Substitutions in a nanobody against a Magasanikbacteria RNA-binding protein

The starting design was a 126-residue nanobody (VHH), modelled against a mostly helical surface of an RNA-binding protein from Candidatus Magasanikbacteria. All structures and effects on binding described here were computed predictions, and none was measured.

The target, possibly one domain of the full protein: MPLSFLGDTLKNRIAAQTPLKKQLQASRIVECAKELLLEMFGKEQERNIAALFLKNRTLTISCANSAVAQEVRLRQQEIVNGVNAKIGKNEVDRIRYLL

The starting nanobody: QVQLVESGGGLVQAGGSLRLSCAASGNVFRIIAAGWYRQTPGSQRELVATIASESSGYAGNTNYVDSVKGRFTISGDNAKNTVYLQMSSLKPEDTAVYYCNLFIRPSPNGPVSSYWGQGTQVTVSS

Here is the predicted structure of the unmutated complex.
Amino acid sequence: MPLSFLGDTLKNRIAAQTPLKKQLQASRIVECAKELLLEMFGKEQERNIAALFLKNRTLTISCANSAVAQEVRLRQQEIVNGVNAKIGKNEVDRIRYLL
Amino acid sequence: QVQLVESGGGLVQAGGSLRLSCAASGNVFRIIAAGWYRQTPGSQRELVATIASESSGYAGNTNYVDSVKGRFTISGDNAKNTVYLQMSSLKPEDTAVYYCNLFIRPSPNGPVSSYWGQGTQVTVSS
Repeated sequence: MPLSFLGDTLKNRIAAQTPLKKQLQASRIVECAKELLLEMFGKEQERNIAALFLKNRTLTISCANSAVAQEVRLRQQEIVNGVNAKIGKNEVDRIRYLL
Repeated sequence: QVQLVESGGGLVQAGGSLRLSCAASGNVFRIIAAGWYRQTPGSQRELVATIASESSGYAGNTNYVDSVKGRFTISGDNAKNTVYLQMSSLKPEDTAVYYCNLFIRPSPNGPVSSYWGQGTQVTVSS
């Protein structure tokens, strides 16, 4: 590996620090959401509900059936507040559920 | 069933202090997370401070919105099932109705639900 390649790799890592920070924050938010959903819906529903990803302050949650989706809709504000509380920042504004 | 009792609000002069309390009773095994919010007429309810119990092993125990950092302290007393907001160096801009929101596990394996206090008025005069 030439020295210029190594230097370019380091510059790319420094330039990518902000996107990496955002990616790590989004991953942490999704993990907090998974924990909160398990706590709110119980282990019996673990395979029926899953936090997938955060994009544009919207947390997408997969729902196995219409009954789960309806429960998520009814508790949307509770889920948003719980995730934000566990993170300690106001990072989630809304839920998107996928059936 | 769970009941929340908020207390500690009132009228205080600028520079003063208040301690808000949010006590949970009933089926309370553990409070896993909590927040204090505030709202003025015509505005959306805004987050003020949060506290979370140990869980995924990340993040600090407490967090604050920038406007109250260094002046407000959120804390909890698990033995009393109570969450507090110690407010110091109060400013007229802190005037609002303050609400607690508690995430409560009702039994060792029970599903968590959240509960809101009824709100307590804090008025800071200049």

Numbering runs sequentially along each chain, with no antibody scheme. In the binder's CDR3, F103 lay against target L36, E78, N81 and G82, and R105 formed a salt bridge with target E39. Binder V112 rested on E39, and its backbone hydrogen-bonded to the E39 backbone and to target R75, while binder S114 hydrogen-bonded to E78. Outside CDR3, binder I32, T50 and N63 touched target E39, A85 and G88, respectively. Each variant was made by substituting binder residues in the running best, initially this design.

The first variant combined R105N and V112P, changing the salt bridge partner of target E39 and the valine bonded to E39 and R75. It was a far poorer predicted binder, with no reliable placement on the target. Asparagine lacks arginine's charge and proline has no backbone NH to donate, so either could have been responsible.

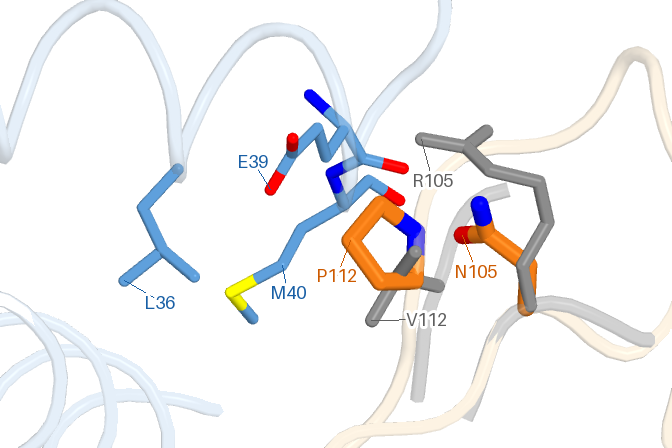
R105N and V112P overlaid on the earlier pose near target L36, E39 and M40, with old side chains gray, new ones orange and target residues blue. Dashes in these pictures mark polar contacts in a single prediction; the text counts only contacts that most of the models share.

S113P replaced a serine that only grazed target R75 and E78. Predicted binding was sharply reduced, and the pose became uncertain. With so little direct contact to lose, the likelier problem was proline restricting the backbone between binder V112 and S114, both hydrogen-bonded to the target.

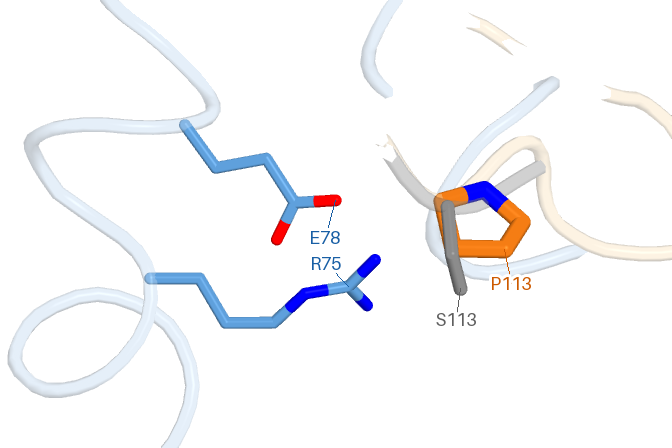
S113P overlaid on the earlier pose beside target R75 and E78.

F103L exchanged the aromatic ring lying against target L36, E78, N81 and G82 for a smaller aliphatic group. The variant came out far behind in the prediction and had no dependable pose. Leucine is still hydrophobic, but it probably could not cover this patch as the broad, flat ring did.

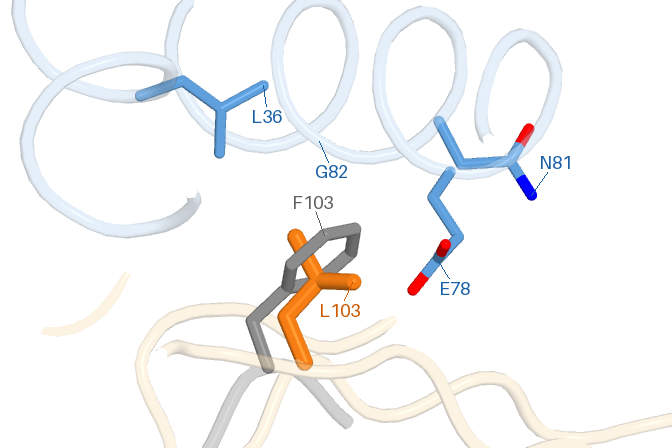
F103L with target L36, E78, N81 and G82.

V112I added a single carbon to the valine that contacted target E39 and R75. This was predicted to destabilize the complex severely. No trustworthy pose emerged, but such a response to a conservative substitution suggested very little spare room.

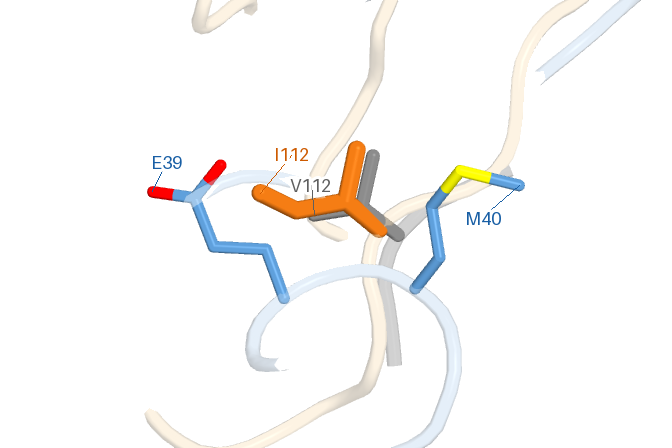
V112I superimposed on the earlier pose near target E39 and M40.

S55E and S114R came together. S55, in CDR2, had no consistent target contact, whereas S114 touched target E78 and hydrogen-bonded to it through backbone and side chain. The pair was expected to be a much weaker binder and could not be placed with confidence. Arginine may have been too bulky despite its complementary charge, though the added glutamate could also have mattered.

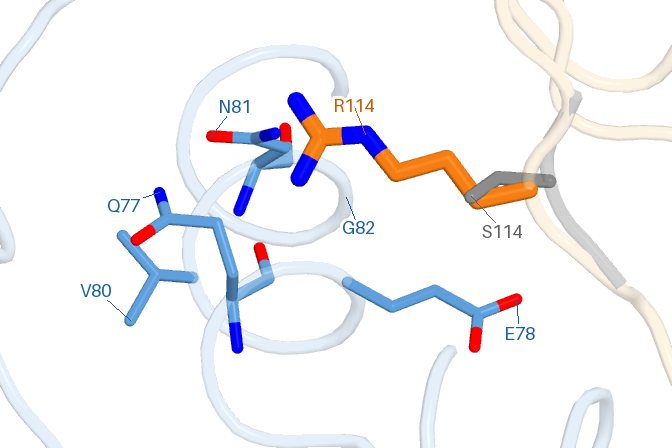
S114R overlaid on the earlier pose with target Q77, E78, V80, N81 and G82.

P111R replaced a CDR3 proline that brushed target E39 and M40. Predicted binding was greatly improved, and this became the running best. The arginine lay against target M40 and F41, hydrogen-bonded to the F41 backbone and formed a salt bridge with E44. Its length and positive charge apparently let it use an acidic area that proline could not reach.

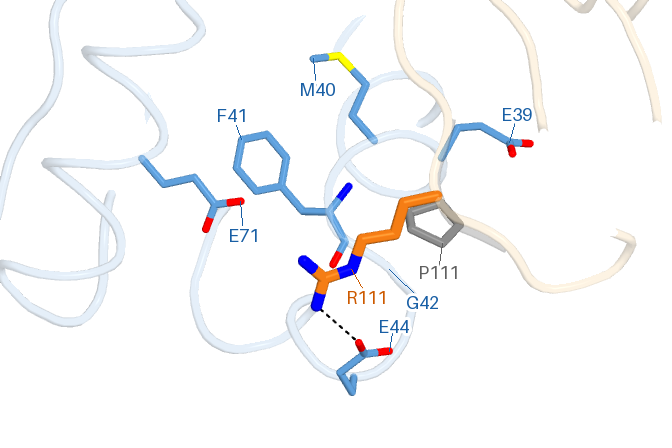
P111R among target M40, F41, E44 and E71.

The next variant paired S55K with Y58W in CDR2. S55 had no regular partner, while Y58 leaned on target R28 and I87. Predicted binding was essentially unchanged, and neither substitution was kept. Neither new side chain held a lasting target contact, which suggested that the tyrosine's packing was dispensable.

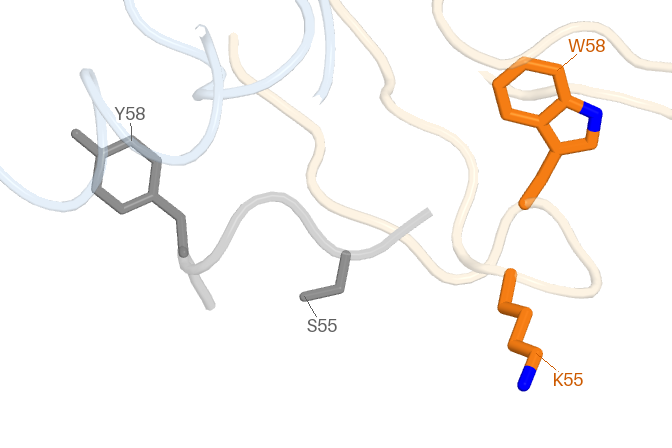
S55K and Y58W with the old binder laid onto the new pose and no target residue near enough to draw.

S56R and Y58G changed a serine that skimmed target C32, E35 and K86, along with the same tyrosine on R28 and I87. This variant came out ahead in the prediction, so both were carried forward with P111R. R56 only grazed E35, G58 made no persistent contact, and binder I32 lost its packing on target E39. These contacts did not explain the gain, and neither substitution could be credited alone.

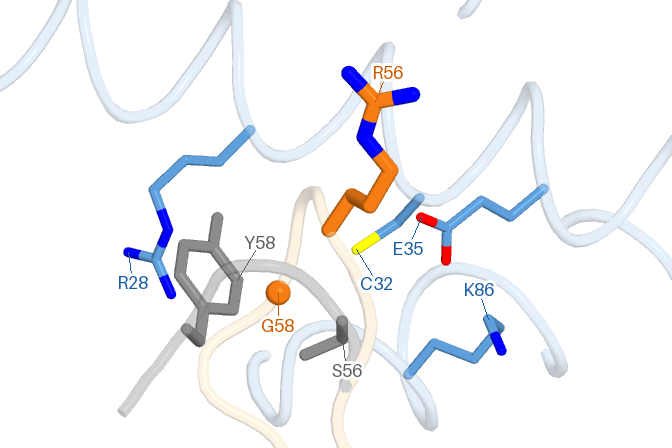
S56R and Y58G near target R28, C32, E35 and K86, with the old binder laid onto the new pose.

S55D and V112M altered the uninvolved CDR2 serine and the valine held against target E39 and R75. The result was a much poorer predicted binder. D55 stayed clear of the target, and M112 kept the backbone hydrogen bonds while touching target L36, E39 and M40. However, binder A52 lost contact with target K86, and binder S114 lost its side-chain hydrogen bond to E78. The longer methionine may have shifted the binder, although the aspartate's effect was not separated.

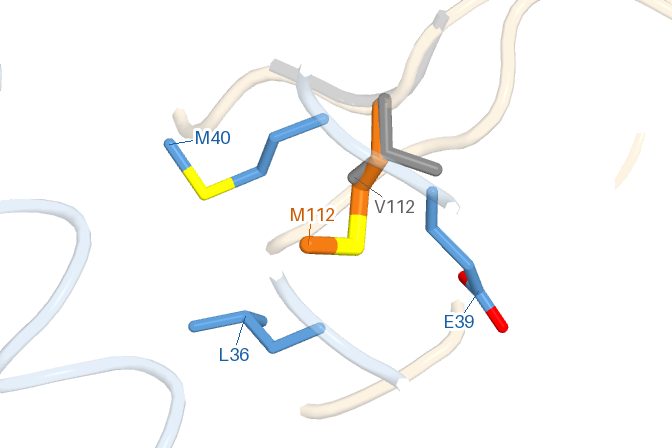
V112M against target L36, E39 and M40.

T50K put a long, charged side chain where a CDR2 threonine had rested on target A85. Predicted binding fell steeply, leaving no well-defined pose. Lysine was plausibly too large for this close approach, and its charge may have been unwelcome near target K86.

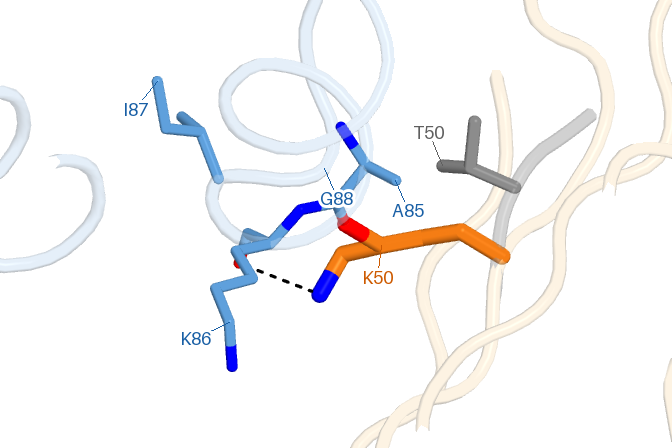
T50K beside target A85, K86, I87 and G88.

R111F replaced the arginine that touched target F41, bonded to its backbone and paired with E44. It was expected to be a far weaker binder. The phenylalanine touched only target G42. Since both proline and a large aromatic ring did much worse than arginine, charge and hydrogen bonding probably mattered more here than bulk.

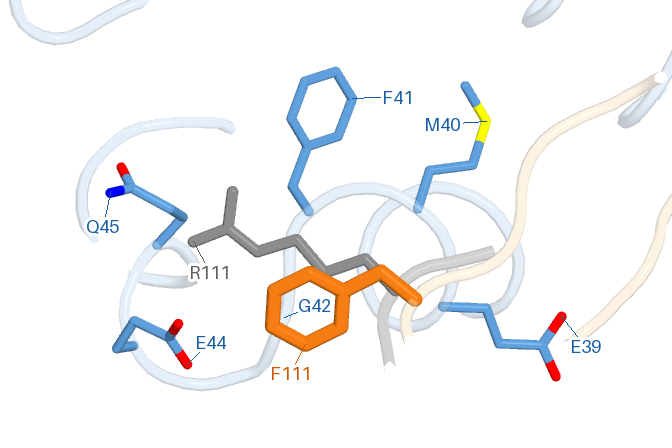
R111F near target F41, G42 and E44.

V112S put a small polar residue in place of the valine contacting target E39 and R75. It landed far behind the running best in the prediction, without a credible pose. Serine can make the same backbone bonds in principle, so valine's branched, nonpolar side chain likely contributed packing or helped hold the backbone in shape.

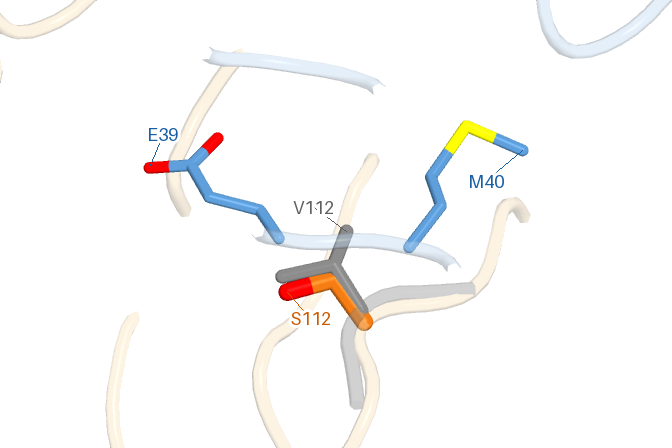
V112S overlaid on the earlier pose by target E39 and M40.

V112W tried the largest side chain at that same contact with target E39 and R75. It was predicted to destabilize the complex greatly, and the binder's position was again unresolved. An indole ring probably could not fit where even isoleucine had been poorly tolerated.

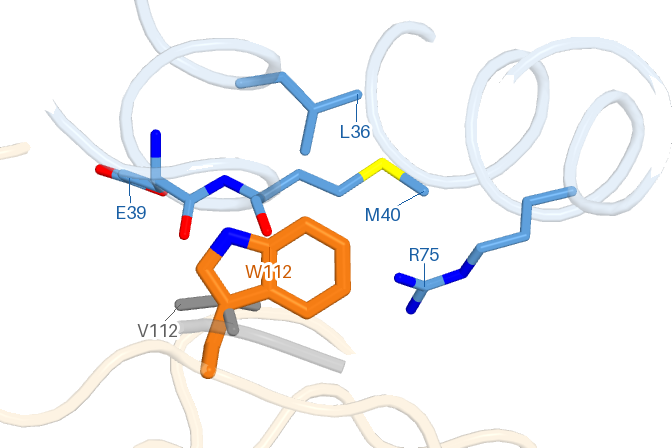
V112W with target L36, E39, M40 and R75.

S114A removed the hydroxyl from the serine that packed against and hydrogen-bonded to target E78. Predicted binding was reduced, though less drastically than in the earlier losses. Alanine retained the packing and backbone hydrogen bond but lost the side-chain bond. That bond seemed useful in this setting, or else a methyl group suited the neighboring carboxylate poorly.

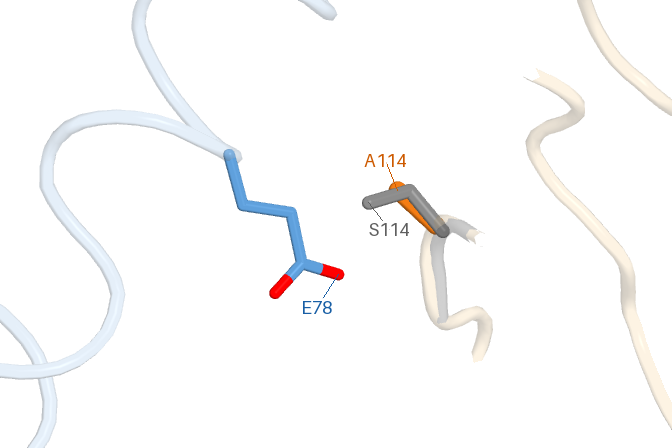
S114A next to target E78.

A33L enlarged a CDR1 alanine that scarcely reached target A85 and K86. The variant was a far better predicted binder and became the running best. Leucine packed against target G82, A85 and K86. Binder I32 regained target E39, framework L47 met target K89, and binder T50 hydrogen-bonded to the A85 backbone, while binder A52 and F103 lost contact with K86 and N81, respectively. The leucine probably filled a gap against the helix and let the nanobody settle into a better fit.

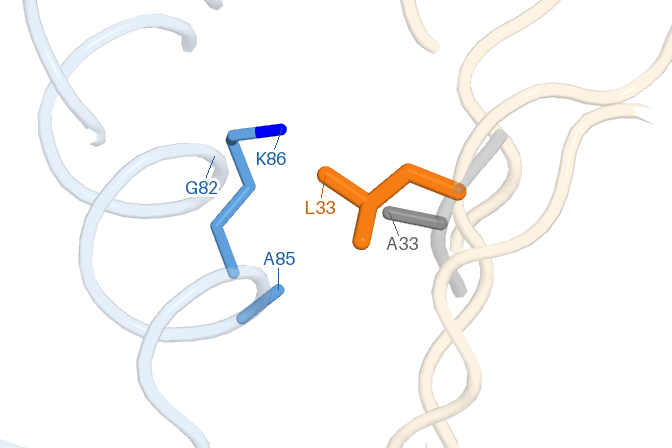
A33L against target G82, A85 and K86.

On this new background, V112Y replaced the valine that still contacted target E39 and R75. Predicted binding was greatly reduced. Tyrosine kept the E39 packing and the bond to R75 but lost the backbone pairing with E39. Binder F103 gained contact with target M40, but R105 lost its salt bridge to E39, and R111 lost its M40 packing and a salt bridge to target E71. The ring seemed to have pushed CDR3 out of position.

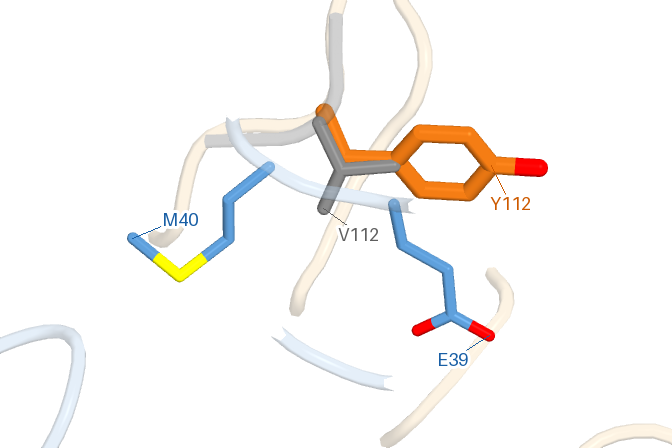
V112Y beside target E39 and M40.

R105K and S114G changed the arginine paired with target E39 and the serine bonded to target E78. The variant came out about level in the prediction and was not kept. Lysine preserved the salt bridge, suggesting that positive charge was the main need there. Glycine retained only the backbone bond to E78, so the serine hydroxyl was apparently not essential. Glycine's flexibility or the accompanying lysine may have offset the cost seen with alanine.

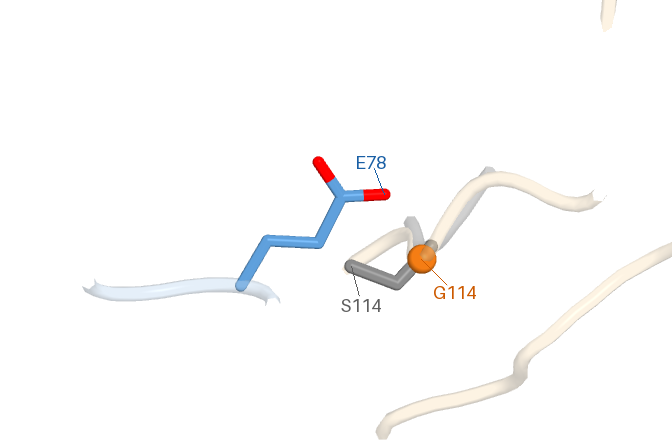
S114G next to target E78.

The best design overall carried A33L, S56R, Y58G and P111R. It was a far better predicted binder than the start, with a confidently modelled interface.

Its sequence: QVQLVESGGGLVQAGGSLRLSCAASGNVFRIILAGWYRQTPGSQRELVATIASESRGGAGNTNYVDSVKGRFTISGDNAKNTVYLQMSSLKPEDTAVYYCNLFIRPSPNGRVSSYWGQGTQVTVSS

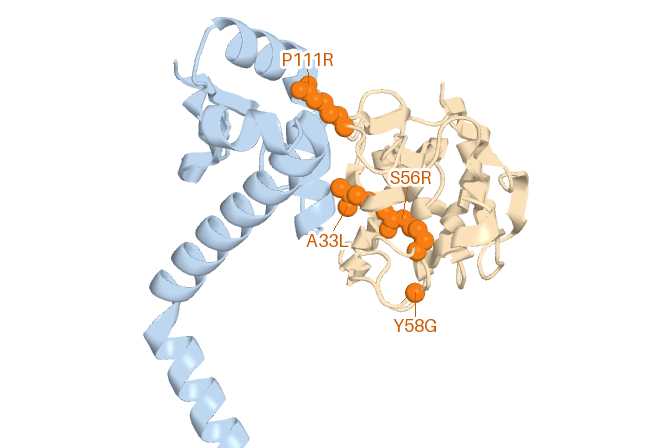
The whole final complex, with the target pale blue, the binder pale orange and side chains that differ from the start as orange spheres.

The predictions favored a binder whose CDR3 met the target's glutamates with positive charge and backbone hydrogen bonds. That meant arginine at binder position 111, reaching target E44, E71 and the F41 backbone, and a positive residue at 105 facing target E39. Binder E54 also ended up near E39, a possible repulsion that was not tested. Position 114 suited a small residue that kept its backbone bond to target E78, with serine preferred over alanine.

For packing, the predictions favored phenylalanine at binder position 103, leucine at 33 and threonine at 50 along the target helix bearing G82 and A85, and valine at 112, where every variant with a replacement fell far behind. Arginine at 56 and glycine at 58 were favored as a pair, for unclear reasons. The changes to avoid were resizing position 112, proline at 113, leucine at 103, lysine at 50 and loss of the arginine at 111. The largest predicted gains came from lengthening side chains that had only just reached the target, while leaving the closely fitted positions intact.